Mutating an antibody Fv against a Synergistota cofactor biosynthesis domain

The chemical problem was to cover a patch of helix and strand bearing both hydrophobic and charged side chains, next to a loop rich in glycine and proline that offered largely backbone. The target was a dinitrogenase iron-molybdenum cofactor biosynthesis domain-containing protein from Synergistota. All structures and effects on binding came from computation, and none was measured.

Target sequence: MKKAAVALDGGVVSEHFGRTREFLFVTIEDGKETKRELLAPPGGEHVPGLFPNWVKSMGADTVVAGGMGAQAKNLFRSFGIEICTVPPMDAESAVKALLSGSLESVDKECDHGHGRTCGK

Starting Fv: VH: DVQLQESGPSLVKPSQTLSLTCSVTGDSVRFLIGSWIRKFPGNRLEYMGFVEDEDDTGYNPSLKSRISITRDTSKNQYYLDLNSVTTEDTATYYCANYFLDYWGQGTLVTVSA VL: DIVLTQSPATLSVTPGNSVSLSCRASQSVSKNLHWYQQKSHESPRLLIKYASKLDSGIPSRFSGSGSGTDFTLSINSVETEDFGMYFCQQSRGKFLTFGGGTKLEIK

Folding the sequences together gives this model.
Amino acid sequence: MKKAAVALDGGVVSEHFGRTREFLFVTIEDGKETKRELLAPPGGEHVPGLFPNWVKSMGADTVVAGGMGAQAKNLFRSFGIEICTVPPMDAESAVKALLSGSLESVDKECDHGHGRTCGK
Amino acid sequence: DVQLQESGPSLVKPSQTLSLTCSVTGDSVRFLIGSWIRKFPGNRLEYMGFVEDEDDTGYNPSLKSRISITRDTSKNQYYLDLNSVTTEDTATYYCANYFLDYWGQGTLVTVSA
Amino acid sequence: DIVLTQSPATLSVTPGNSVSLSCRASQSVSKNLHWYQQKSHESPRLLIKYASKLDSGIPSRFSGSGSGTDFTLSINSVETEDFGMYFCQQSRGKFLTFGGGTKLEIK
């Protein structure tokens, strides 16, 4: 069983992780979605470490966002949570690509290679 | 398994600073958001504030000028300092993570002349 | 600040019976409402997160429901170990706040 956290702003993958208004948590079993929850993050205000810690506490293995700061990336790496950086796309397209194994991360820092498949 | 344990004085005089330590085992404070909560006589709980990465903090406005929450990553500890205490600060003090699913055992602090 | 009002303040019950505890928020907290149990001389224990999600290791006789401003914690067939204080807590507002608590006691 795997769980992905998809950062959303207005139904589209959020370009600004720290200002994300809603997260879609998708549970995946045998390559199929078995559960989803749309939840507001805690606190109402973003604080750099709060959202990564919250995503970890929700049991996510993968986080999907359009962009995030270095502090958030460092926390996710230290938690062992896969970061999937994607271009602007709607939530359902991101989920479908994740489920089919076709969602690819664009890592602008080039430390993890280009076009890496997310959610493996 | 994350475990938290409070330590510090059980008696503090009015106008002094209440200082408590939270010792953490099972994870590094670098990867946690540490919080302090207190329970007054009469069972009222009050969230006091938190400290996170790079020592960013958020404090309950009711405590704003009196509270300091800090951490020491080398000792794996969180600290609470509450200045200028009165008898109304008598409470059981807990450290916890931000999401309040890991709590210390609590330490009763009495403020009395 | 978001005020959480719990009712009743005290609830007396015979073991084996079922009970429901209420928590009302002064403004919507969506599903960001959590329930804790605190027994005498113990730390608070998380029971329910996000209105209805049972925390790991919590007996299935506990359940939660609600969204927005009205929330309920239910205990099906109360056991003697269930007596103590119950608190709701919200995480939607700027600062975390707790309800005033409900004392569950033996009838």

Binder residues are marked HC (heavy chain) or LC (light chain), and unmarked residues are the target's. Numbering is sequential along each chain, not an antibody scheme. Each design was compared with the template, the best design up to that point.

1. The first design was HC L32V+D56N+F99Y with LC S91R. HC L32 had grazed N53, HC D56 had grazed P48, and LC S91 had shared a backbone hydrogen bond with G43. HC F99, in CDR-H3, had lain against L50, N53, W54 and S57. The design ranked far lower and gave no reliable pose. A hydroxyl may have suited that partly hydrophobic helix face poorly, but no mutation was isolated.

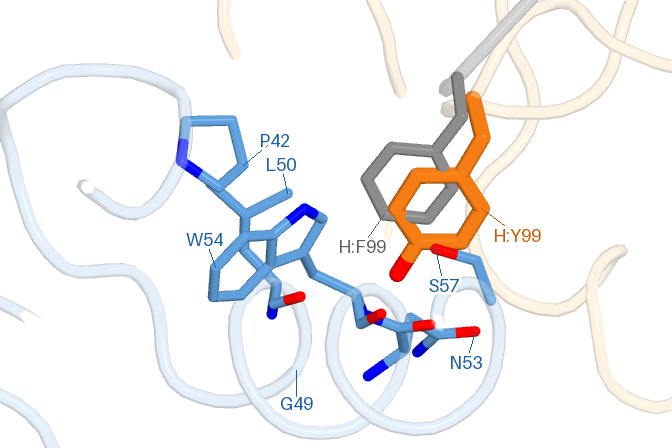
HC F99Y overlaid on the template's pose near L50, N53, W54 and S57, with the old side chain gray, the new one orange and target residues blue. Throughout, dashed lines are the polar contacts of just the one model drawn; the description keeps to bonds found in a majority of the models.

2. HC F31W+D56Q+F99Y was combined with LC K94R. HC F31 had rested on S78 and F79, and LC K94 had formed a salt bridge with E45. Predicted affinity fell steeply, and the pose was again uncertain. The repeated HC F99Y was a suspect, although HC D56 had also changed both times.

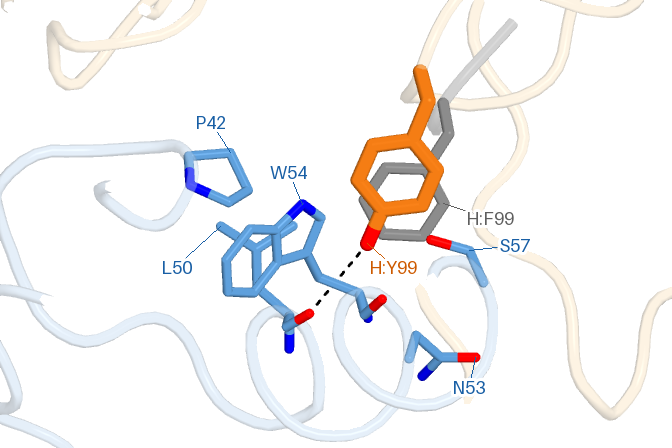
HC F99Y beside L50, N53, W54 and S57.

3. HC Y98R with LC N32G replaced a ring that touched L50 and an amide hydrogen-bonded to the A40 backbone. This design ranked far below the template, with no dependable pose. Putting a charge against leucine and deleting the amide were both plausible costs.

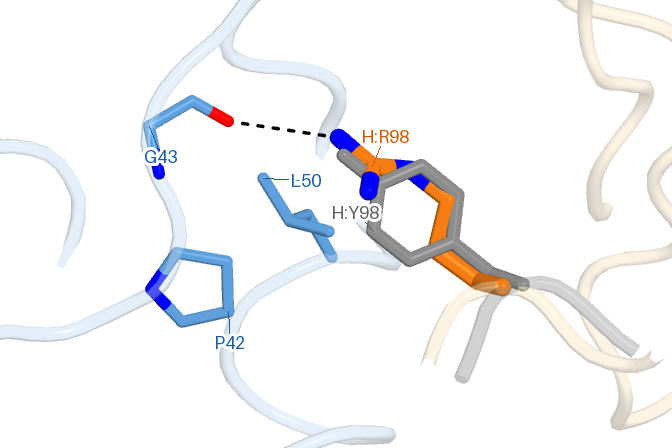
HC Y98R near P42, G43 and L50.

4. HC F31L+D53V altered the ring on S78 and F79 and a CDR-H2 aspartate with no steady contact. Predicted affinity increased, and this became the template. HC L31 kept both contacts and added a backbone hydrogen bond to N53, while HC V53 brushed P48, G49, N53, Q71 and L75. Valine probably suited these uncharged surroundings better than a carboxylate.

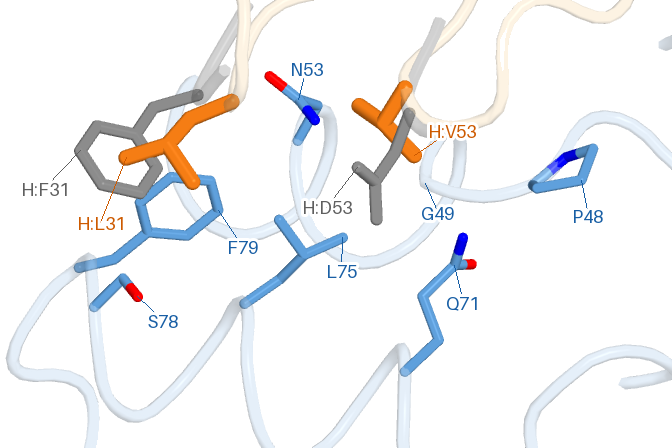
HC F31L+D53V among P48, G49, N53, L75, S78 and F79.

5. Next came HC L31F+E54Y+F99L with LC S91D. HC E54 had hydrogen-bonded to Q71, and the other sites had met S78, F79, N53, the W54 helix and G43. The ranking barely moved, and the template stayed. HC F31 added L75, HC Y54 traded the hydrogen bond for packing on P48, and LC D91 reached P42, but HC L99 retained only W54. Gains and losses may have cancelled.

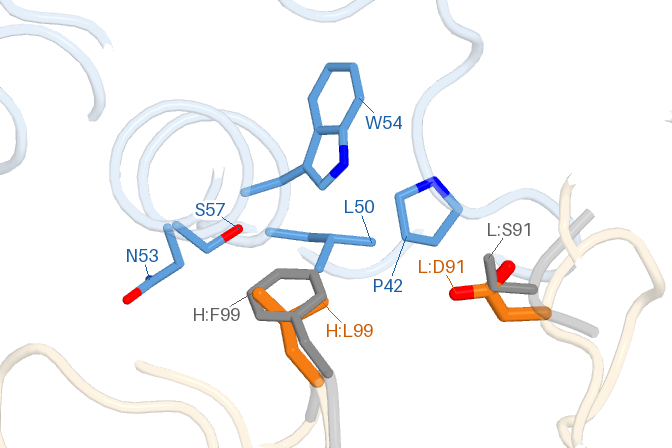
HC F99L and LC S91D with P42, L50, N53 and W54.

6. HC I33D+E54D changed the CDR-H1 isoleucine lying on L50 and N53 and shortened the partner of Q71. The design ranked much lower, and no pose could be trusted. Burying a carboxylate against L50 was the likelier penalty, since the Q71 bond had been lost in design 5 without such a drop.

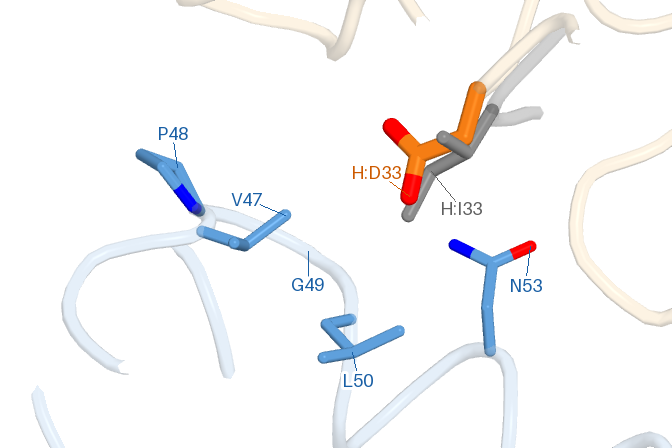
HC I33D overlaid on the template's pose by P48, G49, L50 and N53.

7. In LC N32D+G93E, the asparagine had hydrogen-bonded to the A40 and P41 backbone, and the glycine had skimmed G43 and G44. Predicted affinity rose, so both were carried forward. LC D32 now only grazed A40, LC E93 only grazed G43, and LC R92 left A40. The contacts did not explain the gain.

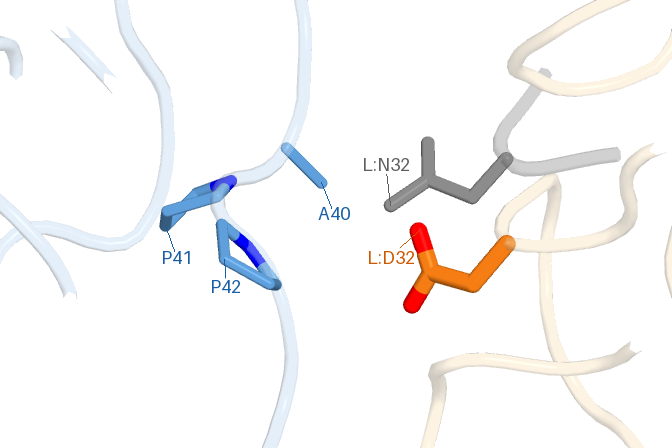
LC N32D next to A40, P41 and P42.

8. HC E52D+V53A was paired with LC S30R+K53I. HC E52 and HC V53 had lain by P48, LC S30 had been free, and LC K53 had formed a salt bridge with E37 close to the like charge of K35. The design ranked lower. HC A53 lost steady contact, HC D52 only skimmed V47 and P48, LC R30 brushed A40, and LC I53 packed on E37 without the bridge. Thinner coverage of P48 may have been responsible.

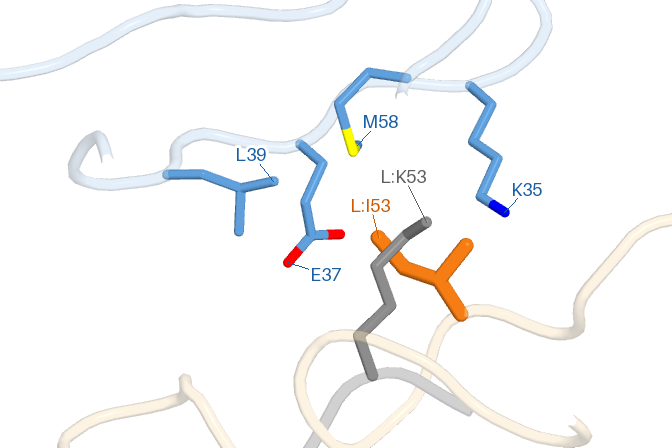
LC K53I with K35, E37 and L39.

9. HC G34W+E52D+D101E was joined by LC K53I. HC G34 had made no steady contact, HC D101 had grazed S57, and the other two had met P48 and E37. Ranking higher, this design became the template. HC D52 packed on V47 and P48, HC E101 hydrogen-bonded to S57, and LC I53 covered E37 and L39. HC W34 stayed off the target, but neighbouring HC L32 and HC I33 engaged N53 more closely, perhaps through a reshaped loop. The E37 salt bridge appeared dispensable.

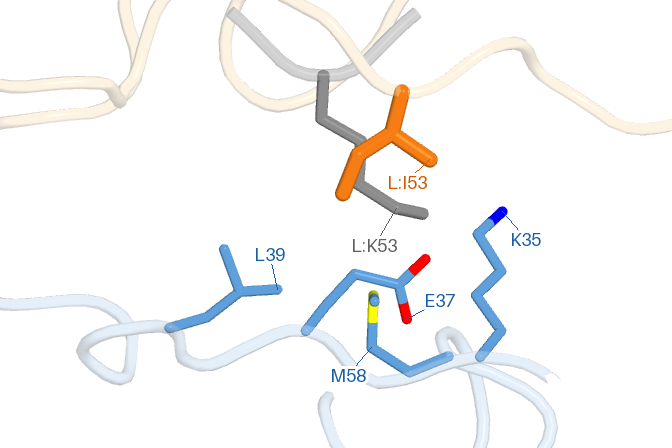
LC K53I alongside E37, L39 and M58.

10. HC D52W with LC Y50V+I53S+K94A changed residues touching V47, P48, E37, L39 and E45. LC Y50 had both packed on L39 and W54 and hydrogen-bonded to W54. A large decrease in predicted affinity followed, with no credible pose. Stripping the light chain of so much contact could have sufficed, though the tryptophan may also have crowded the loop.

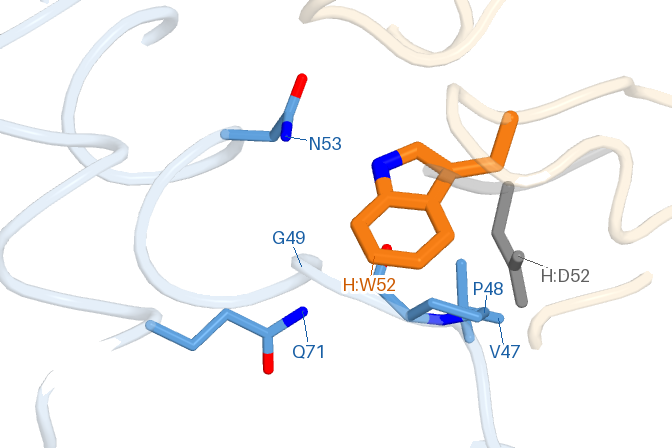
HC D52W near V47, P48 and G49.

11. LC S30L+D32N mutated CDR-L1 residues that lacked steady contacts. The design ranked higher and replaced the template. LC N32 regained its hydrogen bond to the A40 backbone, and LC L30 brushed A40. Nearby, LC K31 met L39, LC Y50 met M58 and LC S91 bonded to G43. An amide can donate to a backbone carbonyl where a carboxylate cannot, yet the reverse mutation had accompanied a gain in design 7, leaving the credit uncertain.

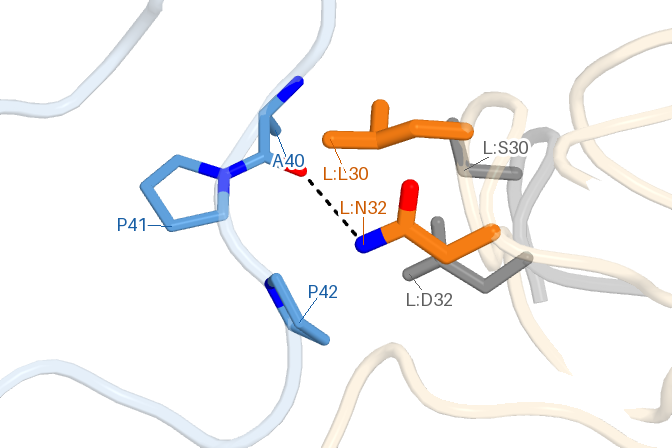
LC S30L+D32N beside A40, P41 and P42.

12. HC V53A with LC E93G trimmed a valine resting on P48 and G49 and a glutamate grazing G43. Predicted affinity decreased. HC A53 again lost contact, HC L31 slipped off L75 and S78, and LC G93 merely skimmed the loop. Together with design 8, this suggested that alanine was too small at HC position 53.

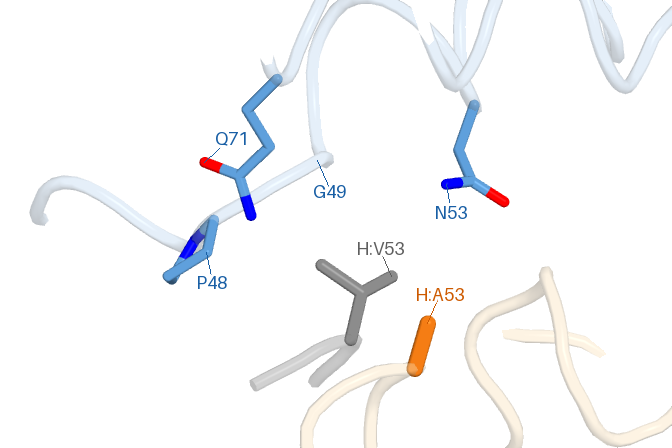
HC V53A with P48, G49, N53 and Q71.

13. LC D55E+E93S changed an aspartate away from the target and the glutamate near G43. Predicted affinity was essentially unchanged, and the template was retained. LC E55 made no steady contact and LC S93 still grazed G43, so that position seemed not to need a charge.

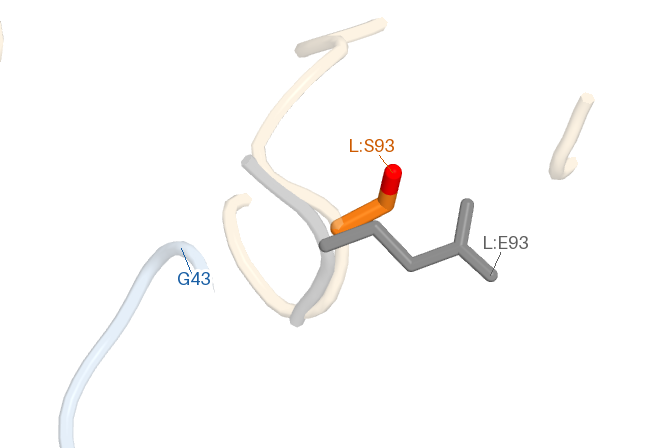
LC E93S next to G43.

14. HC L32T+D52F replaced a leucine packed on N53, K56 and F79 and the aspartate on P48. It ranked lower. HC T32 lost K56, and although HC F52 covered P48 and G49, HC V53 came off P48 and HC L31 off L75. The ring may have displaced its neighbours.

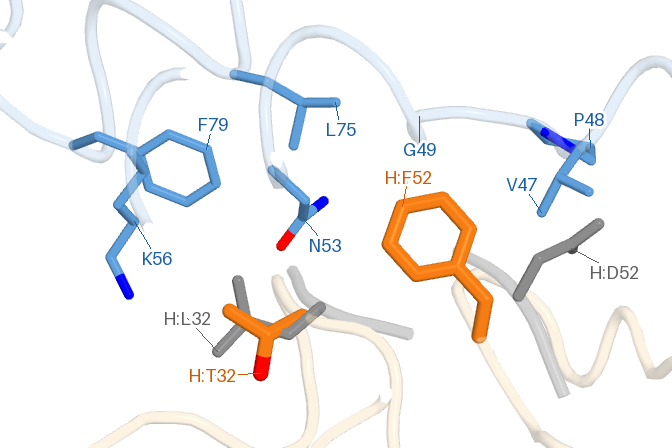
HC L32T+D52F among P48, G49, N53, K56 and F79.

15. HC L32G was combined with LC D55E+F95I+L96F. The leucine had touched N53, K56 and F79, whereas the light-chain sites had no steady contacts. Predicted affinity increased, and the mutations were kept. HC G32 barely reached N53, HC I33 lost N53, and the new light-chain residues stayed off the target. Contacts could not account for this, though a change in loop shape or chain pairing might.

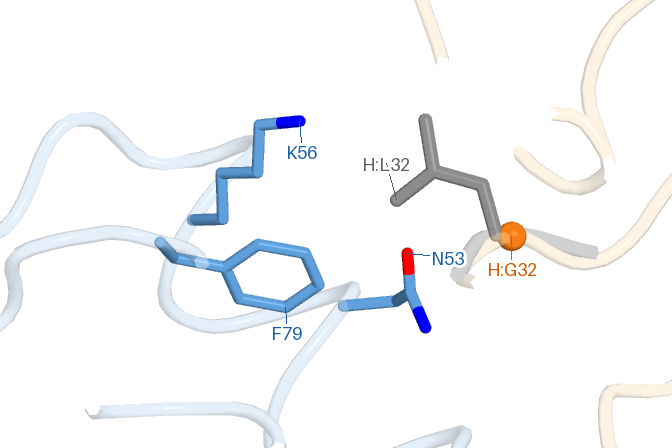
HC L32G near N53, K56 and F79.

Design 15 was the best overall, ranking far above the start with a confidently predicted interface. It carried HC F31L+L32G+G34W+E52D+D53V+D101E and LC S30L+K53I+D55E+G93E+F95I+L96F.

Final Fv: VH: DVQLQESGPSLVKPSQTLSLTCSVTGDSVRLGIWSWIRKFPGNRLEYMGFVDVEDDTGYNPSLKSRISITRDTSKNQYYLDLNSVTTEDTATYYCANYFLEYWGQGTLVTVSA VL: DIVLTQSPATLSVTPGNSVSLSCRASQSVLKNLHWYQQKSHESPRLLIKYASILESGIPSRFSGSGSGTDFTLSINSVETEDFGMYFCQQSREKIFTFGGGTKLEIK

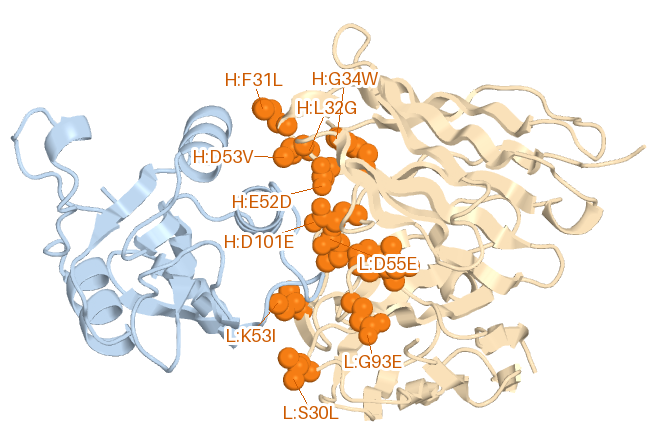
The final complex, with the target pale blue, the binder pale orange and side chains differing from the start as orange spheres.

The predictions favored a hydrophobic centre, with HC I33, HC Y98 and HC F99 on L50, HC F99 also on W54, and LC Y50 spanning L39, W54 and M58. Around it, they favored moderate aliphatic side chains: HC L31 on L75 and F79, HC V53 on P48 and G49, and LC I53 on E37. The target's loop was held by HC F50 and HC D52 at V47, the LC N32 amide at A40, and CDR-L3 backbone bonds to G43 and G44. Salt bridges from HC D27 to K56 and LC K94 to E45 persisted at the edges.

Changes to avoid, though each was tested only alongside others, were charges facing L50, tyrosine at HC 99, alanine at HC 53, large rings at HC 52, and shrinking LC Y50 and LC K94.